# Nanobody design review: a Bacillaceae thioredoxin family protein

The target is a thioredoxin family protein from Bacillaceae, possibly a single domain of it.

Target sequence: MSNKKLVSIEDFNEIKDKDVFFIFKHSTTCPISGSAFEEWNNFNDDFPHAKYYSLFVQEARELSNYIAESYNVKHESPQVLLVKNGEVVWHTSHWKITYSNLQDIWNQHFTN

Starting nanobody (VHH): EVQLQASGGGLVQPGGSLRLSCAASGITVGTYVMSWYRQAPGKQREVVATIFPGGLTNYQDSVEGRFTISRDMAKNTVYLQMNSLKPEDTAVYFCNAKDPFRPRKQYWGQGTQVTVSS

This is the structural model for those sequences.
């Protein structure tokens, strides 16, 4: 499964109706975001069946804000959102973006 | 012993339909991540469709809207309904089962050839 970069609201509108996917909001100016990105990529590599999308906040501020408004979920960066059937069912941010926490959410939503 | 037996391939004209079946033994299709992969000549094997234990599905963008993955729990079988077939869908199709908690623990079926040609 591809790990596709989103840059525009149109990119998001093409995917928003899929059954299930993750979005990672990456900040290139935040040291925590680099570590979170490594955790995210390691998780993606081990769980390749899901759809993984990312955006870089500095390149896609309008998109990042649109996603937050559309889901009524406070914008943070770095941030991971899990979307199921058009709703954010889980999100986390900053130092909480870890392989272990991503695996726990996987176990909650993809194993039963 | 886990076995996945794929069938239903064949030769079909563009615009036609086929249904692939994957009969499983040694695992329960409802508790594994079940996928169809395909491999065209000279290409890498790629995932086409996935159904998760809870029933959620993912599709490759090029097949979404044309292919449907489904399963029959009573028959322990996974299906791939392929509609509006195109020549670029020509490939050997493989059934795959992954443990949802340990995705490196996986099983492959033998392939079934799908050929779309006028």
């Amino acid at each position: 499964m591809s790990n596709k970069k989103l840059v525009s609201i149109e990119d998001f509108n093409e995917i928003k109706d899929k059954d299930v996917f993750f979005i990672f909001k990456h900040s290139t100016t935040c040291p925590i975001s680099g570590s979170a990105f490594e955790e995210w990529n390691n998780f993606n590599d081990d769980f390749p069946h899901a759809k993984y999308y990312s955006l870089f906040v500095q390149e896609a501020r309008e998109l990042s804000n649109y996603i937050a408004e559309s889901y009524n979920v406070k914008h943070e960066s770095p941030q991971v959102l899990l979307v199921k059937n058009g709703e954010v069912v889980w999100h986390t941010s900053h130092w909480k973006i870890t392989y272990s926490n991503l695996q726990d959410i996987w176990n909650q939503h993809f194993t039963n | 012993e886990v076995q996945l037996q794929a069938s239903g391939g064949g030769l079909v004209q563009p615009g036609g339909s086929l249904r692939l079946s994957c009969a499983a033994s040694g695992i329960t299709v409802g508790t594994y991540v079940m996928s169809w992969y395909r491999q065209a000549p000279g290409k890498q094997r790629e995932v086409v469709a996935t159904i998760f234990p809870g029933g959620l599905t993912n599709y490759q963008d090029s097949v979404e809207g044309r292919f449907t993955i489904s399963r029959d729990m009573a028959k322990n079988t996974v299906y791939l309904q392929m509609n509006s077939l195109k020549p670029e869908d020509t490939a050997v199709y493989f059934c795959n089962a992954k443990d949802p908690f340990r995705p490196r623990k996986q099983y492959w079926g033998q392939g079934t050839q799908v050929t779309v040609s006028s």

Residues are numbered sequentially along each chain. The site on the target spans Lys18 to Val20, Asp46 to Lys51, Lys84, and the C-terminal stretch from Trp106 onward. All structures and binding effects here come from computation, with no experimental measurement behind them.

Each variant mutates the baseline, meaning the best nanobody so far, and is compared with it.

## CDR1 and the surroundings of target His49

Variant Val33 to Ile is predicted to be affinity-enhancing. Val33, in CDR1, rests against the target's His49, whereas Ile only grazes His49 and Trp106. The extra carbon may suit this ring-lined surface, though such light contacts do not explain the gain. Ile33 enters the baseline.

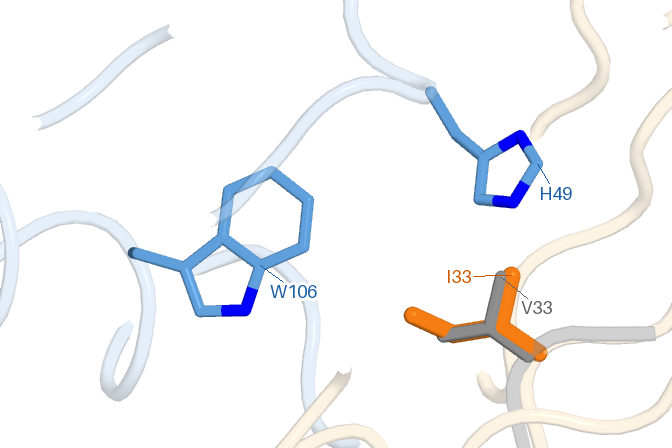
Val33 to Ile beside target His49 and Trp106, with the old side chain gray, the new one orange and target residues blue. Each close-up shows one of several predicted models, with close polar atoms joined by dashes; the discussion ignores those that don't recur across predictions.

For Ser35 to Asn in CDR1, with Leu56 to Thr and Asn58 to His in CDR2, the takeaway is that predicted binding deteriorates sharply. No reliable pose emerges. In the baseline, Ser35 brushes the target's His49, Leu56 lies against its Asp19, Val20 and Lys84, and Asn58 hydrogen-bonds to its His49 backbone. Disturbing those CDR2 contacts may be costly, but no single mutation can be blamed.

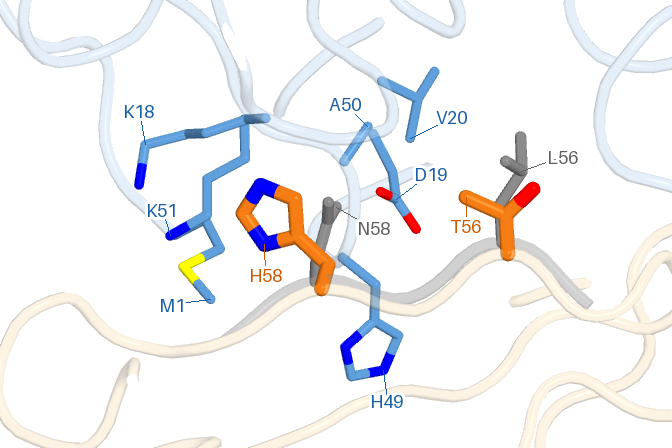
Asn58 to His and Leu56 to Thr, laid onto the earlier design's pose, near target Asp19, Val20, His49 and Lys51.

The computed call on Thr28 to Ser and Thr31 to Glu in CDR1, plus Lys105 to Arg in CDR3, is favorable. None touches the target consistently before or after, so the contacts offer no explanation. All three are carried forward together.

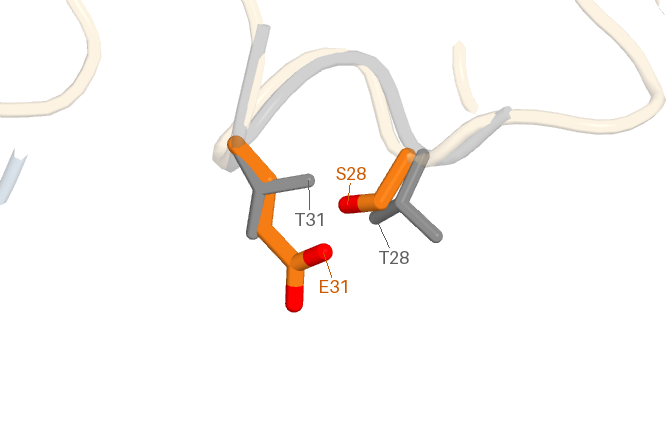
Thr28 to Ser and Thr31 to Glu, with no target residue close enough to draw.

If we introduce Lys98 to Ala in CDR3, we expect much tighter binding. Lys98 presses on the target's His49 and hydrogen-bonds to it, while Ala hardly reaches it. The binder also gives up hydrogen bonds from Tyr37 to target His49 and from Gly54 to target Asn112. In exchange, its Pro103 and Arg104 settle against the target's Trp106 and Asp46, respectively. Removing a long, charged side chain from a confined spot plausibly lets CDR3 seat better. Ala98 joins the baseline.

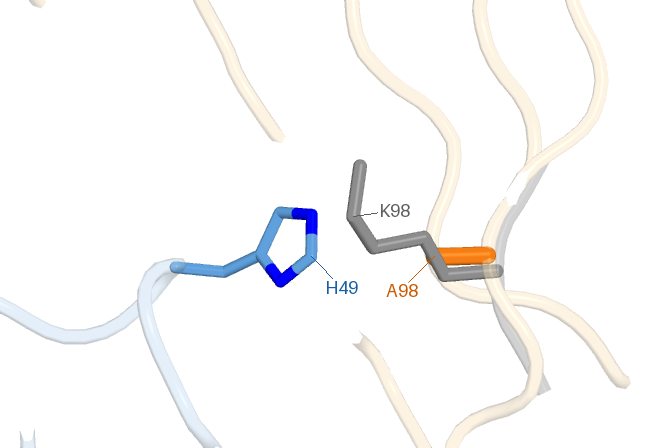
Lys98 to Ala beside target His49.

## CDR2, CDR3 and the target's aromatic patch

Set against the baseline, Ser35 to Asn with the CDR2 mutations Phe52 to Leu and Tyr59 to Ser is predicted to bind far more weakly. Phe52 spans the target's His49, Trp106 and Phe110, but Leu reaches only Phe110. Asn35 gains a hydrogen bond to target His49 while the binder's Asn58 loses its own, and Ser59 keeps the backbone bond to target Lys51. Loss of the aromatic ring is a plausible cause, though it is not isolated.

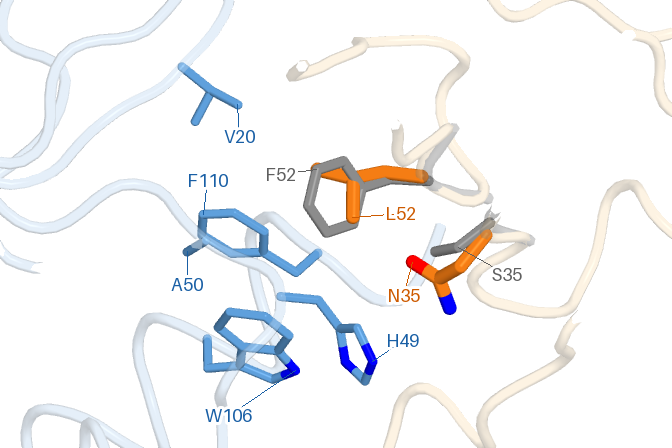
Phe52 to Leu and Ser35 to Asn near target His49, Trp106 and Phe110.

The CDR3 variant Pro100 to Ser, Phe101 to Tyr and Pro103 to Tyr is predicted to be strongly affinity-lowering. Ser100 retains proline's contacts, and Tyr101 trades the target's Thr111 for Gln103. Tyr103 spreads along target Asp46 to His49, hydrogen-bonding to the latter, but leaves Trp106. Despite the added contacts, removing both prolines may cost the loop its shape.

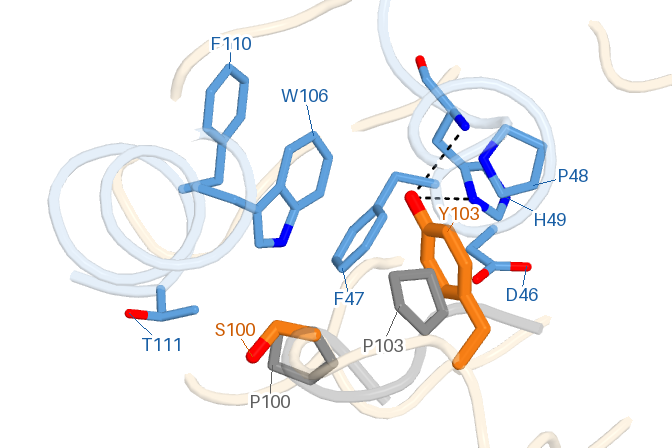
Pro103 to Tyr and Pro100 to Ser near target Asp46 to His49, Trp106 and Thr111.

The takeaway for Pro100 to Leu alone is that modelled binding deteriorates. Leu keeps the backbone hydrogen bond to the target's Trp106 and the Thr111 contact, and adds packing against Trp106 and Phe110. However, the binder's Pro53 loses target Thr111 and Asn112, and its Pro103 loses Trp106. The larger, more flexible residue seems to displace its neighbors.

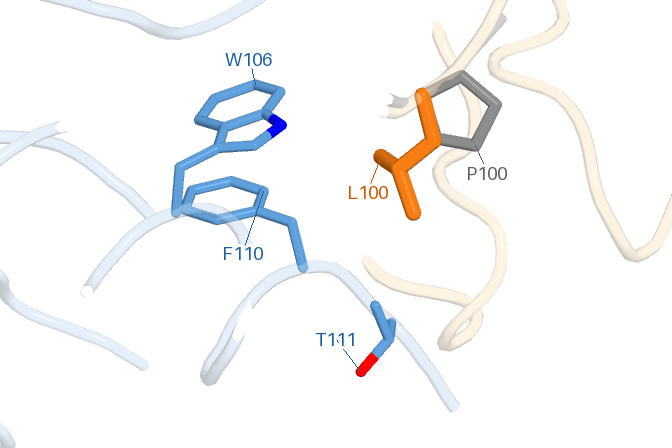
Pro100 to Leu beside target Trp106, Phe110 and Thr111.

For Thr57 to Ile in CDR2, with Ala98 to Leu and Pro103 to Ile, the computed call is strongly unfavorable. Ile57 holds the target's Asp19 through its backbone only, having no hydroxyl. Leu98 restores bulk against target His49, and Ile103 keeps Phe47 but exchanges Trp106 for Asp46. Renewed crowding at position 98 would fit the earlier alanine result, but any of the three could contribute.

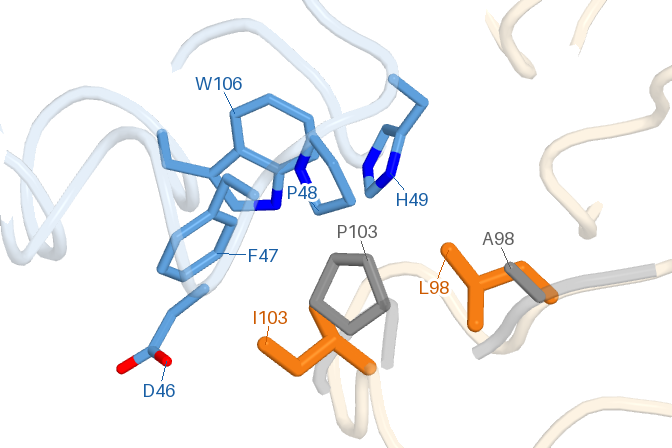
Pro103 to Ile and Ala98 to Leu near target Asp46, Phe47, His49 and Trp106.

## The CDR2 edge and the CDR3 loop

If we introduce Tyr59 to Phe, we expect binding to stay about level. Both residues bond to the target's Lys51 through the backbone, so the hydroxyl appears dispensable. The baseline keeps Tyr59.

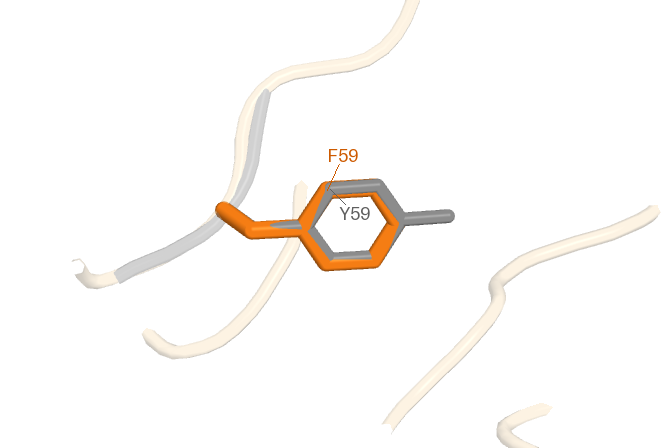
Tyr59 to Phe, with no target residue close enough to draw.

Compared with the baseline, Phe52 to Glu, Ala98 to Pro and Phe101 to Leu together are predicted to bind much more weakly. The variant has no dependable pose, so its contacts are unknown. Glu would put a charge where Phe52 meets the target's aromatic rings, Pro98 could distort the base of CDR3, and Leu101 removes a ring from the target's Asn107 and Thr111. These effects cannot be separated.

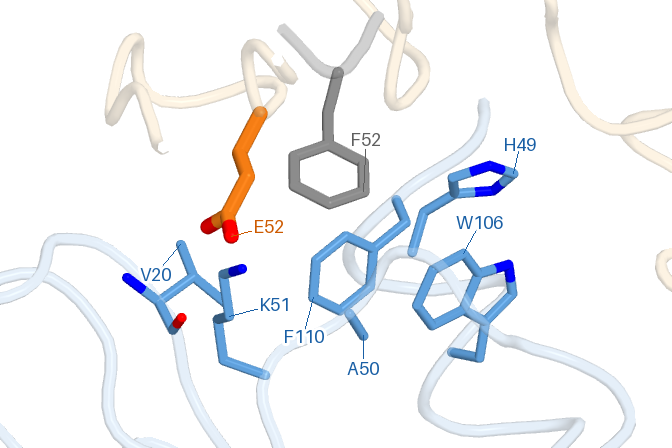
Phe52 to Glu near target His49, Trp106 and Phe110.

Variant Leu56 to Ile, Tyr59 to Arg and Phe101 to Leu is predicted to be affinity-lowering. Ile56 and Arg59 preserve their predecessors' contacts, while Leu101 keeps the target's Thr111 but loses Asn107. The binder's Thr57 loses its backbone bond to target Asp19, and salt bridges from framework Asp61 and Glu64 to target Lys4 and Lys18, respectively, disappear. Arg59's positive charge may be unwelcome near these lysines, although it is not tested alone.

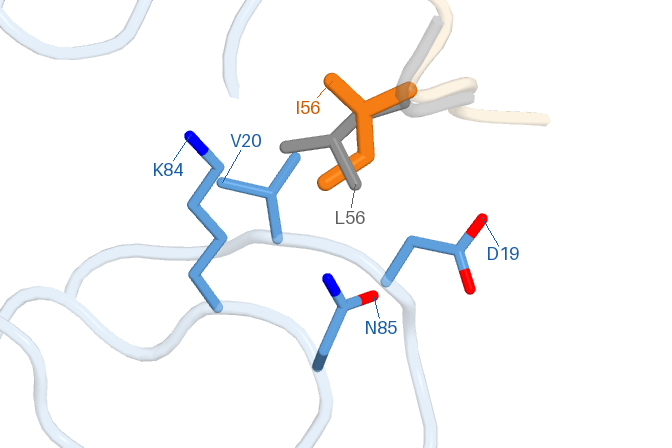
Leu56 to Ile beside target Asp19, Val20 and Lys84.

With Pro103 to Leu, the takeaway is that predicted binding declines. Leu still lies against the target's Phe47 and Trp106, but the binder's Phe101 loses target Asn107 and its Arg104 loses Asp46. Both losses also accompany Ile103, suggesting that proline helps position the surrounding loop.

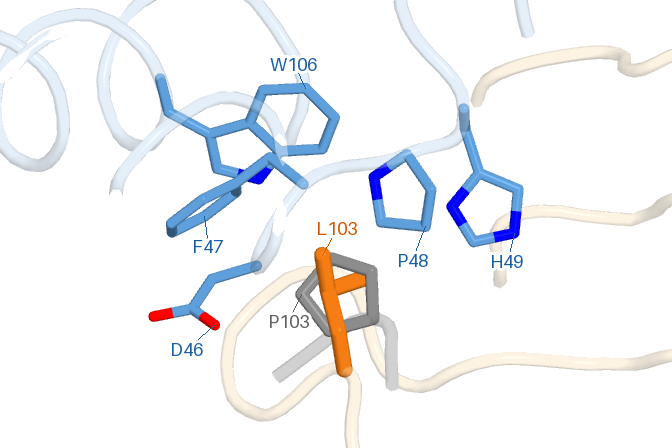
Pro103 to Leu beside target Asp46, Phe47 and Trp106.

The CDR2 combination Pro53 to Lys, Gly54 to His and Asn58 to Ser draws a strongly unfavorable prediction. Lys53 adds a hydrogen bond to the target's Thr111 backbone, and His54 makes fuller contact with Asn112. The shorter Ser58, however, loses the bond to the target's His49 backbone and only skims Lys51. That loss, or replacing a proline and glycine that probably shape the turn, may outweigh the gains.

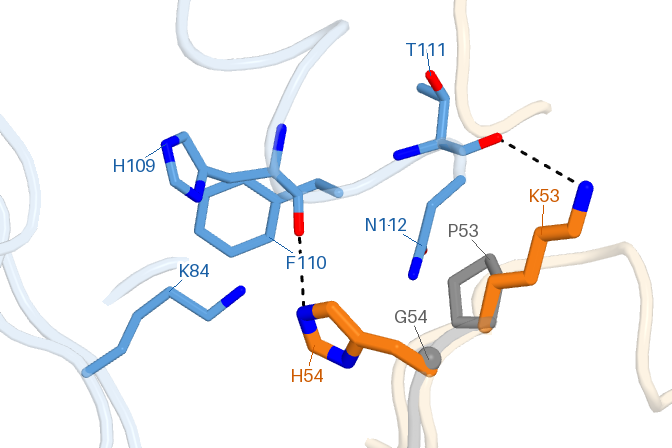
Pro53 to Lys and Gly54 to His near target Phe110, Thr111 and Asn112.

## Contacts with target Asp19 and His49

If we introduce Thr57 to His, we expect steady binding. Like Thr, His bonds to the target's Asp19 through both backbone and side chain, which may explain the tolerance, although the binder's Phe52 slips off target Trp106. Thr57 stays.

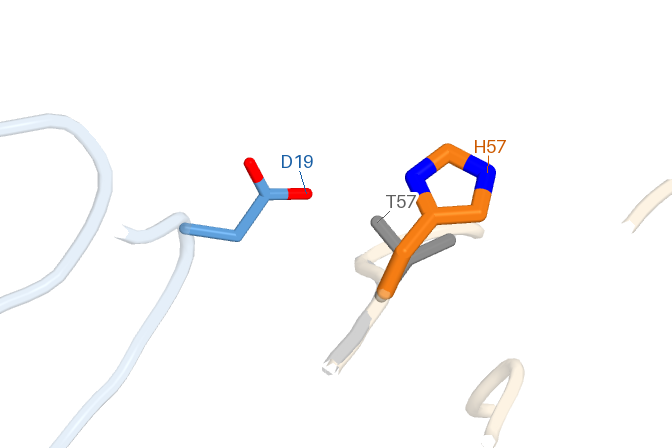
Thr57 to His beside target Asp19.

The Ser35 to Thr variant and the baseline are predicted to bind about equally. Either residue only brushes the target's His49. The binder's Gly54 gains a backbone bond to target Asn112 while its Thr50 loses His49, and the mutation is not adopted.

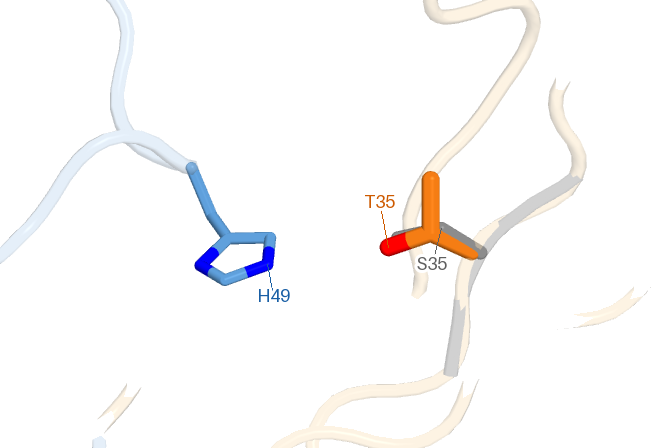
Ser35 to Thr near target His49.

Variant Ser35 to Gly is predicted to be affinity-preserving. The faint contact with the target's His49 vanishes, suggesting that it contributes little. Ser35 stays.

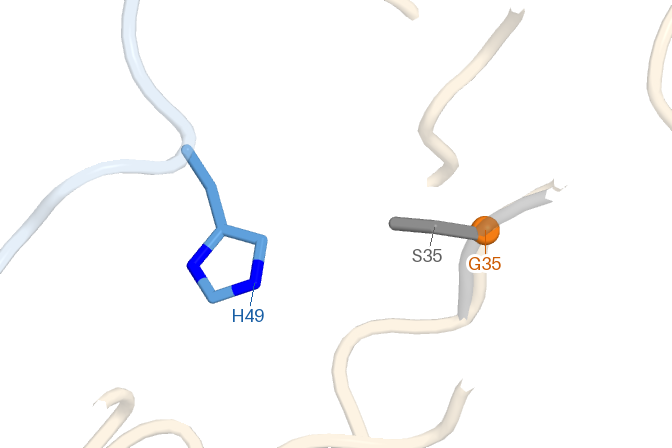
Ser35 to Gly near target His49.

## What the target wants from a binder

The best design carries Thr28 to Ser, Thr31 to Glu, Val33 to Ile, Lys98 to Ala and Lys105 to Arg. It is predicted to bind far better than the start, with a confidently modelled interface.

Final sequence: EVQLQASGGGLVQPGGSLRLSCAASGISVGEYIMSWYRQAPGKQREVVATIFPGGLTNYQDSVEGRFTISRDMAKNTVYLQMNSLKPEDTAVYFCNAADPFRPRRQYWGQGTQVTVSS

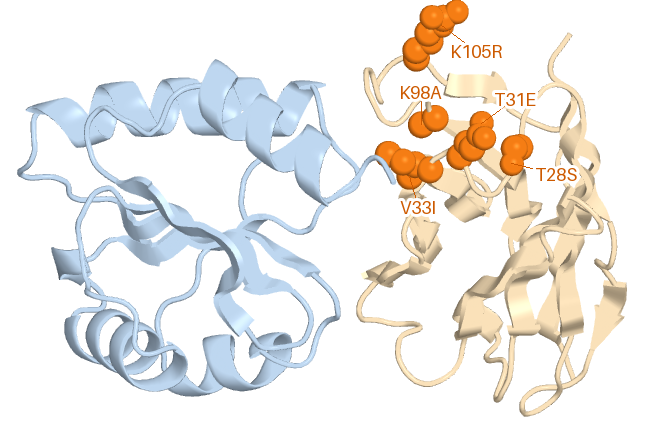
The final complex, with the target pale blue, the binder pale orange and side chains that differ from the start as orange spheres.

The predictions favor nonpolar side chains around the target's His49, Trp106 and Phe110: Ile at binder position 33, a small Ala in place of Lys at 98, and probably an aromatic ring at 52. In CDR3 they favor prolines at 100 and 103, where leucine fares worse despite matching or extending proline's contacts. Phe101 and Arg104 complete that loop's hold.

Along CDR2, the models support keeping Pro53, Gly54, Leu56 and Asn58, though these are changed only in combinations. Position 57 accepts Thr or His as a hydrogen-bond donor to target Asp19, position 59 accepts Tyr or Phe, and acidic Asp61 and Glu64 complement the target's lysines. In CDR1, position 35 tolerates Ser, Thr or Gly.

The predictions argue against long side chains at 98, replacing the CDR3 prolines, and adding bulk merely to gain contacts.